# Designing a minibinder against a helix-turn-helix protein

The target is a helix-turn-helix type 11 domain-containing protein from Pseudomonadota.

Target sequence: MSRFERLLDLLQVLRRCRQPVSGRRLTEETGVSLRTLYRDIASLQAQGAPIEGEPGLGYVLKPGFMVPI

Starting binder sequence: SEAEELIELAKGMSPKDFIKLLSKFLRKHLSPKRAKRQERKYKKMVLSLDKRGEFNDENKEEIIAMSDAYIEVHPKGKEEEEEEEEENNN

Predicted starting complex, target first:
């Protein structure tokens, strides 16, 4: 799976979930390791994606970010 | 890898000792400004997890993975221009 396809999957999972999504669920939904998940999250955040979250609470994509497709 | 070594080392650590471990790791790989910001972020996470009874080795691994990923995206030396432009924040 290409990096681009992986990042889109992550964004779509976060967009579909109106509530915070745990890191474990994100790894299960996207099929990546925890290390890859956080690398992808950090990359998206560096590009301006408003992903908020922490261990135990889960992760959410704040409104106003346009997800490709 | 260094992150994998940290995960093993962190097993059984108290919240205080784990915060110190993370701080050393962040300061080694990030500029002072980014290291300070991440230290505050991760300290709050660790203390929050501890308060909720969720400070465990699994969540320690997650925090280490987050910090390792952040370092990969923001290598030392890259953010010097950003530091000069950060008067626009705060």
């Amino acid at each position: 799976m290409s990096r681009f396809e992986r990042l889109l999957d992550l964004l779509q999972v976060l967009r579909r979930c109106r509530q915070p999504v745990s890191g474990r669920r994100l790894t299960e939904e996207t099929g990546v390791s925890l290390r890859t998940l956080y690398r992808d999250i950090a990359s998206l955040q560096a590009q301006g994606a408003p992903i908020e979250g922490e261990p135990g609470l889960g992760y959410v994509l704040k409104p106003g970010f346009m997800v490709p497709i | 890898s260094e992150a994998e070594e940290l995960i093993e080392l962190a097993k059984g650590m108290s919240p205080k000792d784990f915060i110190k471990l993370l701080s050393k790791f962040l300061r080694k790989h990030l500029s002072p400004k980014r290291a300070k910001r991440q230290e505050r972020k991760y300290k709050k996470m660790v203390l929050s997890l501890d308060k909720r009874g969720e400070f465990n080795d699994e969540n320690k691994e997650e925090i280490i993975a987050m910090s390792d990923a952040y370092i990969e995206v923001h290598p030392k030396g890259k953010e010097e221009e950003e530091e000069e432009e950060e008067e626009n924040n705060n």

All structures and binding changes here are computed rather than measured, and each outcome reflects how a prediction model rates that mutant's interface.

## 1. E54N

The binder swap E54N leaves predicted affinity about the same as in the starting design. The binder's E54 lies in a loop and only grazes the target's G56, and the shorter, neutral asparagine makes no lasting contact. So marginal a touch probably contributes little, and the starting design stays in place.

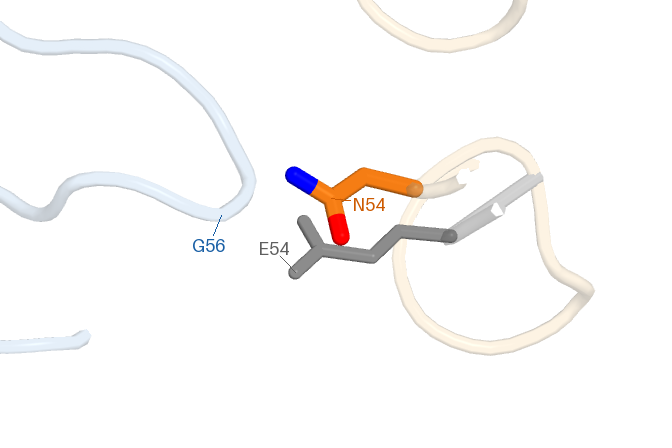
The binder's E54N swap near target G56, with the old side chain in gray, the new one in orange and the target in blue. The close-ups each come from a single predicted structure, whose polar contacts are dashed; the text counts only contacts that most of the models share.

## 2. R52M

With R52M, the mutant ranks lower than the starting design. R52, in the binder's helix 3, rests against the target's L57, a reminder that arginine has a hydrocarbon stem as well as a charged tip. Methionine might seem a good partner for leucine, yet this mutant cannot be reliably placed on the target. Arginine's reach or charge may matter, and it is retained.

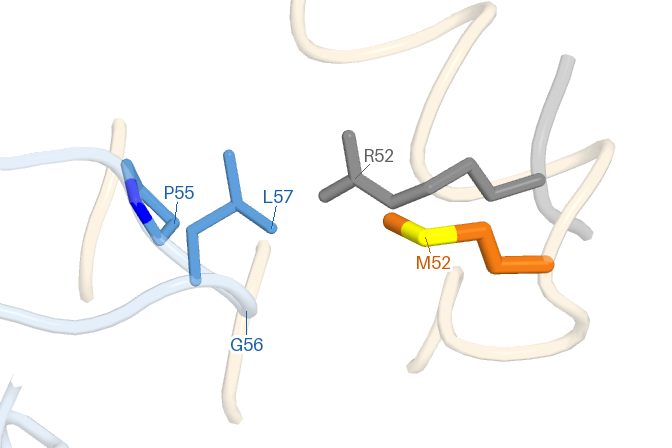
R52M on the binder, with target residues P55, G56 and L57.

## 3. D68Q

D68Q is expected to make little difference to affinity. The aspartate, in the binder's helix 4, only brushes the target's R35, and glutamine has no consistent partner. The opposite charges never amounted to a salt bridge, which may be why removing the acid costs so little. The swap is not adopted.

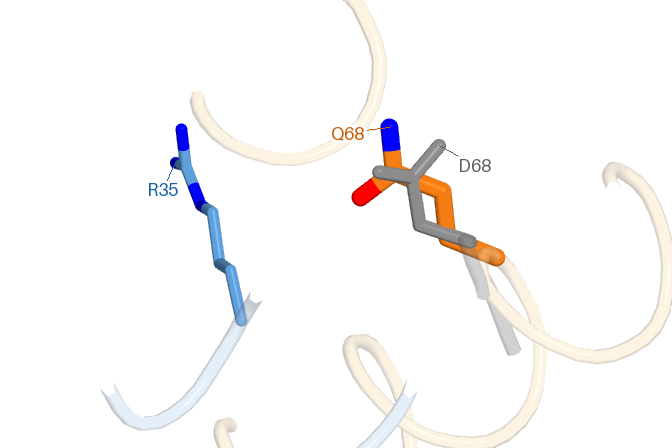
The binder's D68Q swap beside target R35.

## 4. E58Q

After E58Q, the modelled interface is essentially unchanged. Glutamate and glutamine at this position in the binder's helix 4 both make only glancing contact with the target's R24. The two side chains are nearly the same shape, so the comparison suggests that the negative charge is dispensable here. The starting design remains the best so far.

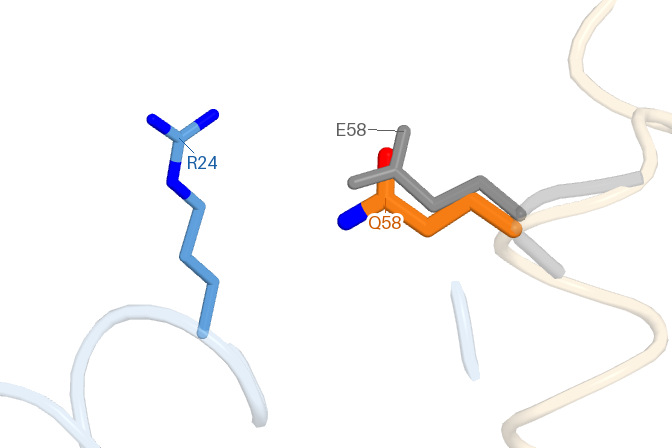
E58Q on the binder, next to target R24.

## 5. I63V

The I63V mutant ranks level with the starting design. In the binder's helix 4, isoleucine just reaches the target's P55, whereas valine, although smaller, settles against the proline ring. The closer contact brings no evident benefit, so a contact alone is a poor guide to the outcome. Valine is not carried forward.

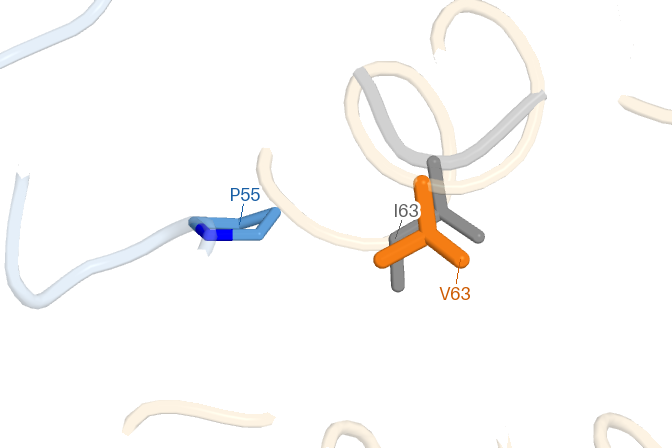
The binder's I63V swap and target P55.

## 6. R52I and D68L

Together, R52I and D68L are expected to reduce affinity. Beforehand, the binder's R52 leans on the target's L57 and its D68 skims the target's R35. With both charged residues made hydrophobic, the model finds no dependable arrangement for the complex. The earlier setback with R52M makes the loss of arginine a plausible cause, but this mutant cannot separate the swaps. Both are discarded.

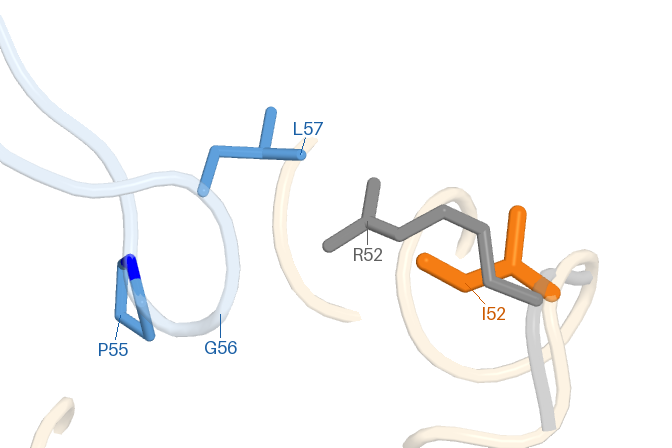
The binder's R52I swap, with target P55, G56 and L57.

## 7. E62Y

Predicted affinity is lower for E62Y. From the binder's helix 4, E62 hydrogen-bonds to the target's Y38 and lies against both that ring and the target's P55. Tyrosine can form hydrogen bonds too, but it is bulkier, uncharged and holds its oxygen farther out, so it probably cannot reproduce the glutamate's fit. The mutant's placement is too uncertain to confirm this, and E62 stays.

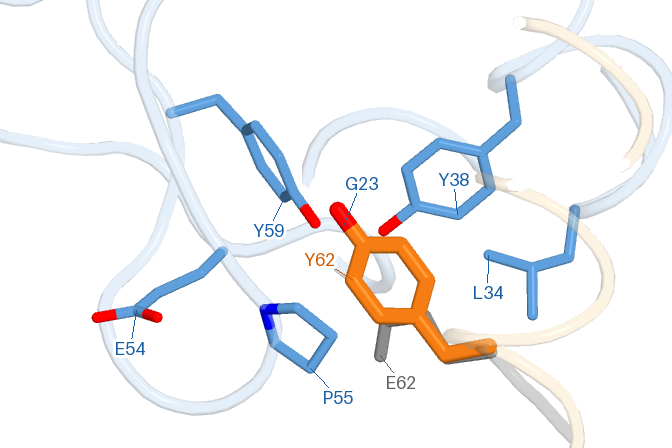
The E62Y mutant laid onto the earlier design's pose, with target residues including L34, Y38 and P55.

## 8. M45E

M45E makes the modelled interface deteriorate. The methionine, in the binder's helix 3, lies across the target's E54 and P55, while the glutamate mutant has no well-defined binding position. The swap would replace a nonpolar contact with a negative charge close to the target's own glutamate, so repulsion and lost packing are both reasonable explanations. The binder keeps M45.

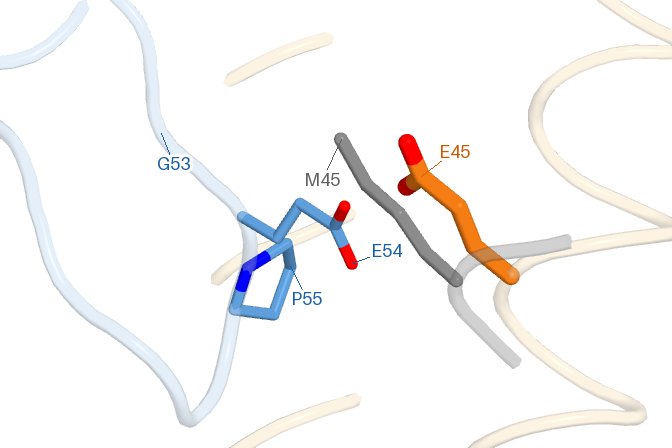
M45E on the binder, with target G53, E54 and P55.

## 9. E4D and A65Y

When E4D and A65Y are combined, predicted affinity is far higher than for the starting design. In the binder's helix 4, the small A65 meets only the target's Y38, but tyrosine spreads over L34, R35 and Y38 along a target helix. The neighbouring binder residue M66 also picks up the target's Y59. Position 4, in the binder's helix 1, makes no sustained contact as either acid.

The broader coverage at position 65 is the likelier explanation, although neither swap is tested alone against the starting design. Both are carried forward in the new best design so far.

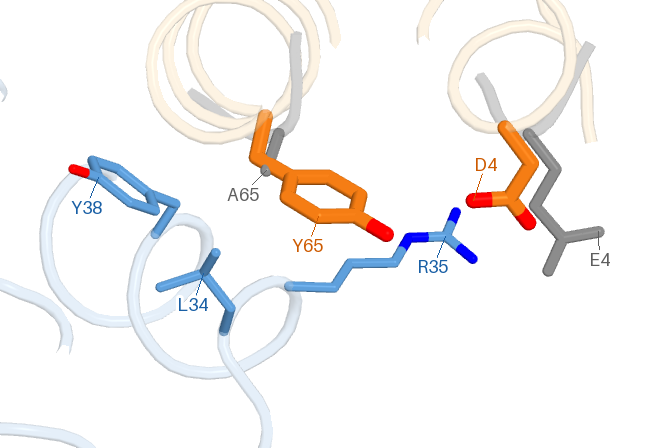
The mutant carrying A65Y and E4D, with target L34, R35 and Y38.

## 10. M66D

M66D ranks far lower than the best design so far. In the binder's helix 4, methionine nestles among the rings of the target's Y38, P55 and Y59. Aspartate is short and charged, so it would probably underfill this space and pay a price for shedding its water. No trustworthy complex emerges for the mutant, and the swap is dropped.

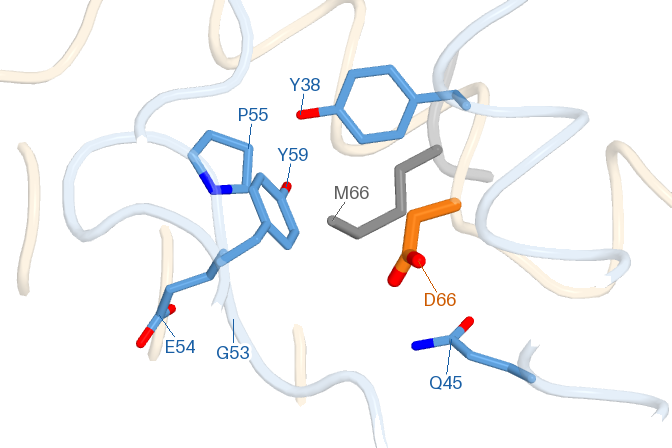
The M66D mutant laid onto the earlier design's pose, with target residues including Y38, P55 and Y59.

## 11. I63L

With I63L, the modelled interface improves. By this stage the binder's I63 already sits against the target's P55, and leucine does the same, while the binder's M66 loses touch with the target's Y59. These contacts do not explain the gain. Leucine branches farther from the backbone than isoleucine or valine and generally suits helices better, which may help helix 4. L63 joins the best design so far.

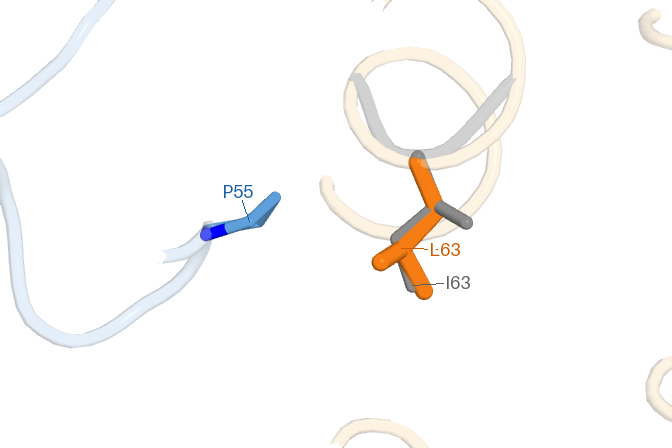
I63L on the binder, beside target P55.

## 12. E62L and E72Q

The pair E62L and E72Q is expected to reduce affinity sharply. The binder's E62 now forms a salt bridge with the target's R24, hydrogen-bonds to its Y38 and presses against its L34, Y38 and P55. Farther along binder helix 4, E72 pairs with the target's R39. Neither replacement can form a salt bridge, and a leucine side chain offers no hydrogen bond. Those losses plausibly explain the result, but the mutant's position on the target is unresolved and each swap's share is unknown. Neither is kept.

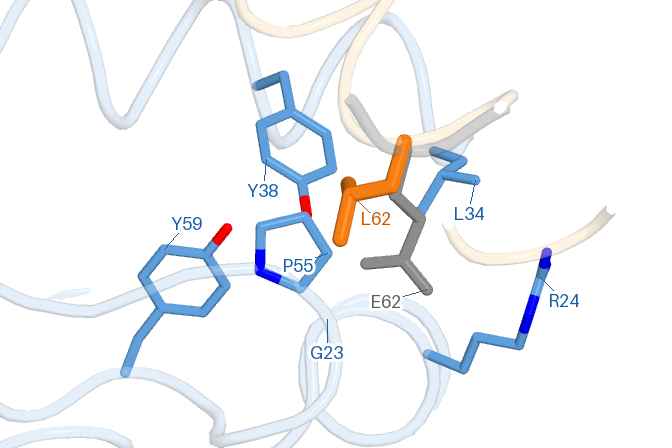
The binder's E62L swap laid onto the earlier design's pose, with target residues including R24, L34, Y38 and P55.

## 13. M66E

For M66E, predicted affinity is much lower. The binder's methionine contacts the target's Y38 and P55, whereas glutamate holds on to Y38 alone. Glutamate is longer than aspartate, yet both acids fare very poorly here. The shared problem is therefore probably a negative charge in nonpolar surroundings, more than a lack of reach. M66 remains.

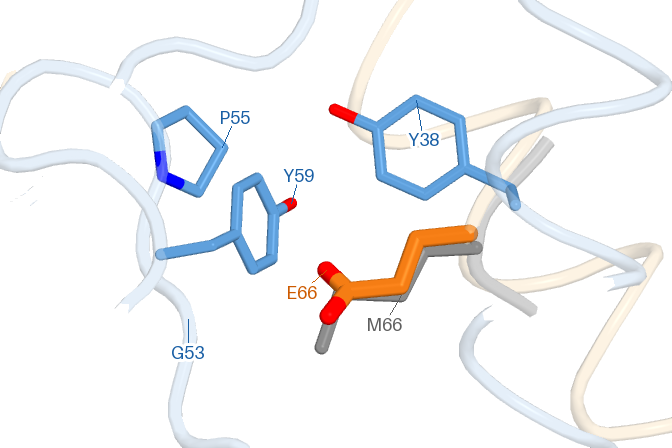
M66E on the binder, with target Y38, G53, P55 and Y59.

## 14. K44R

K44R is expected to enhance affinity. Lysine at this position in the binder's helix 3 has no regular partner, but arginine forms a salt bridge with the target's E54. Both are positive, so geometry is the likely difference: arginine reaches slightly farther, and its flat guanidinium group is well shaped to meet a carboxylate. R44 becomes part of the best design so far.

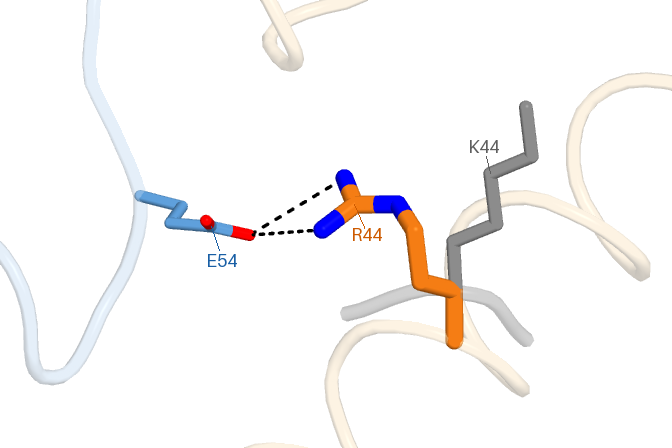
The binder's K44R swap and target E54.

## 15. N59K

N59K leaves the ranking about where it was. The asparagine, in the binder's helix 4, lightly touches the target's loop residues P55 and G56, and the longer lysine lies more fully against them. Neither target residue offers an opposite charge, and the extra contact apparently adds little. The swap is not taken up.

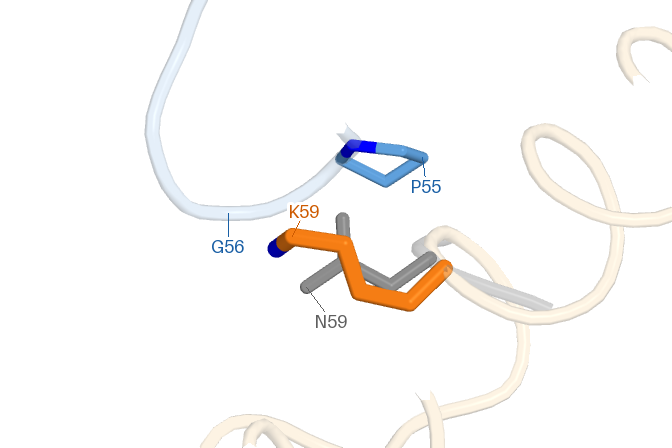
N59K on the binder, with target P55 and G56.

## 16. R44Y

The R44Y mutant ranks lower than the best design so far. The binder loses its salt bridge to the target's E54, and tyrosine establishes nothing lasting in its place. Of the lysine, arginine and tyrosine seen here, only arginine makes that ion pair, which suggests that its advantage comes from the pairing and not simply from bulk. Arginine is retained.

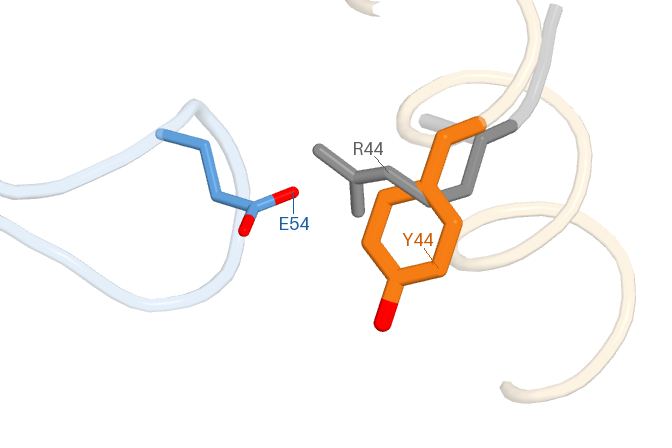
The binder's R44Y swap near target E54.

## 17. E87D

With E87D, predicted affinity hardly moves. This position lies in a loop near the binder's C-terminus, and neither acid engages the target in any persistent way. Shortening a side chain away from the interface while keeping its charge presumably disturbs very little. The best design so far keeps E87.

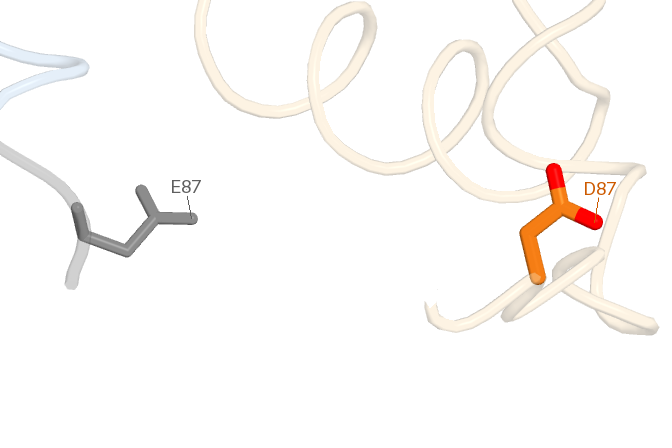
E87D, with the old binder laid onto the new pose and no target residue close enough to be drawn.

## 18. Y65L

Y65L gives a modelled interface of about the same quality. Leucine covers the target's L34, R35 and Y38 just as tyrosine does, and the binder's D4 gains a salt bridge with the target's R35. An aromatic ring thus seems unnecessary if another sizeable hydrophobic side chain spans the patch, though the new salt bridge could be masking some loss. Y65 stays.

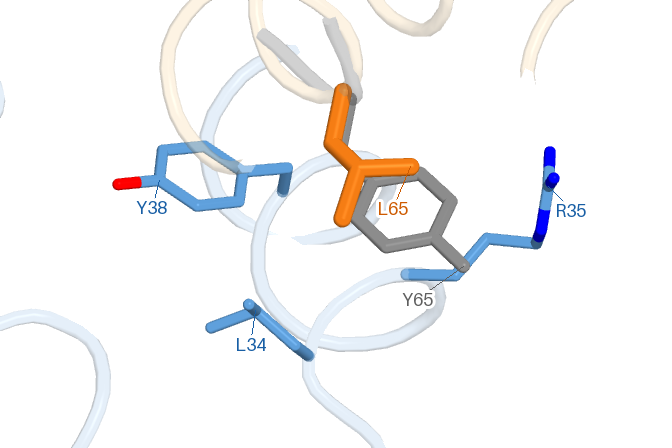
Y65L on the binder, with target L34, R35 and Y38.

## The final design

The overall best design carries E4D, K44R, I63L and A65Y. It ranks far higher than the starting design, and its interface is predicted with confidence.

Final binder sequence: SEADELIELAKGMSPKDFIKLLSKFLRKHLSPKRAKRQERKYKRMVLSLDKRGEFNDENKEELIYMSDAYIEVHPKGKEEEEEEEEENNN

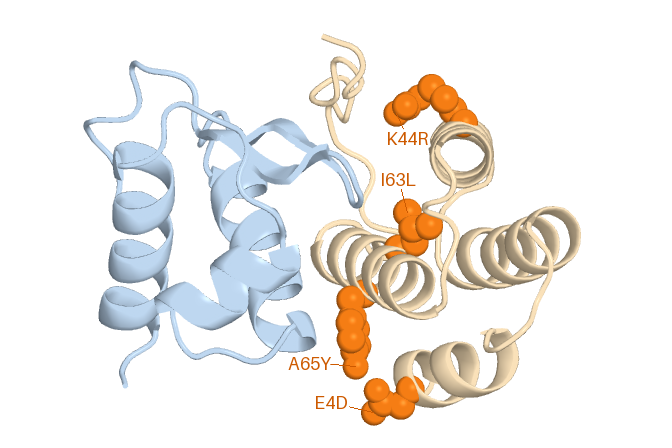
The whole final complex, with the target in pale blue, the binder in pale orange and the side chains that differ from the start as orange spheres.

## What this target wants from a binder

The predictions favor a binder helix that lays nonpolar side chains over the target's L34, Y38 and P55. On binder helix 4, that means methionine at 66 against the target's Y38 and P55, leucine at 63 against its P55, and probably a large residue at 65, where tyrosine and leucine do about equally well. The binder's A69 extends this surface over the target's Y38 and R39, and its V73 meets the target's A42, although neither position is varied.

Around this core, the favored design matches the target's charges. Binder E61 and E62 pair with target R24, binder E72 with target R39, and binder R44 with target E54. Single swaps support R44 and E62, which also hydrogen-bonds to target Y38, whereas E72 is changed only alongside E62, and E61 is untested. On binder helix 3, the predictions also favor keeping M45 against target E54 and R52 against target L57.

Above all, the predictions argue against an acid at binder position 66. They also disfavor glutamate at 45 and the uncharged replacements tried at 44, 52 and 62. Conservative swaps at the binder's peripheral positions 54, 58, 68 and 87 are expected to do little for affinity in either direction.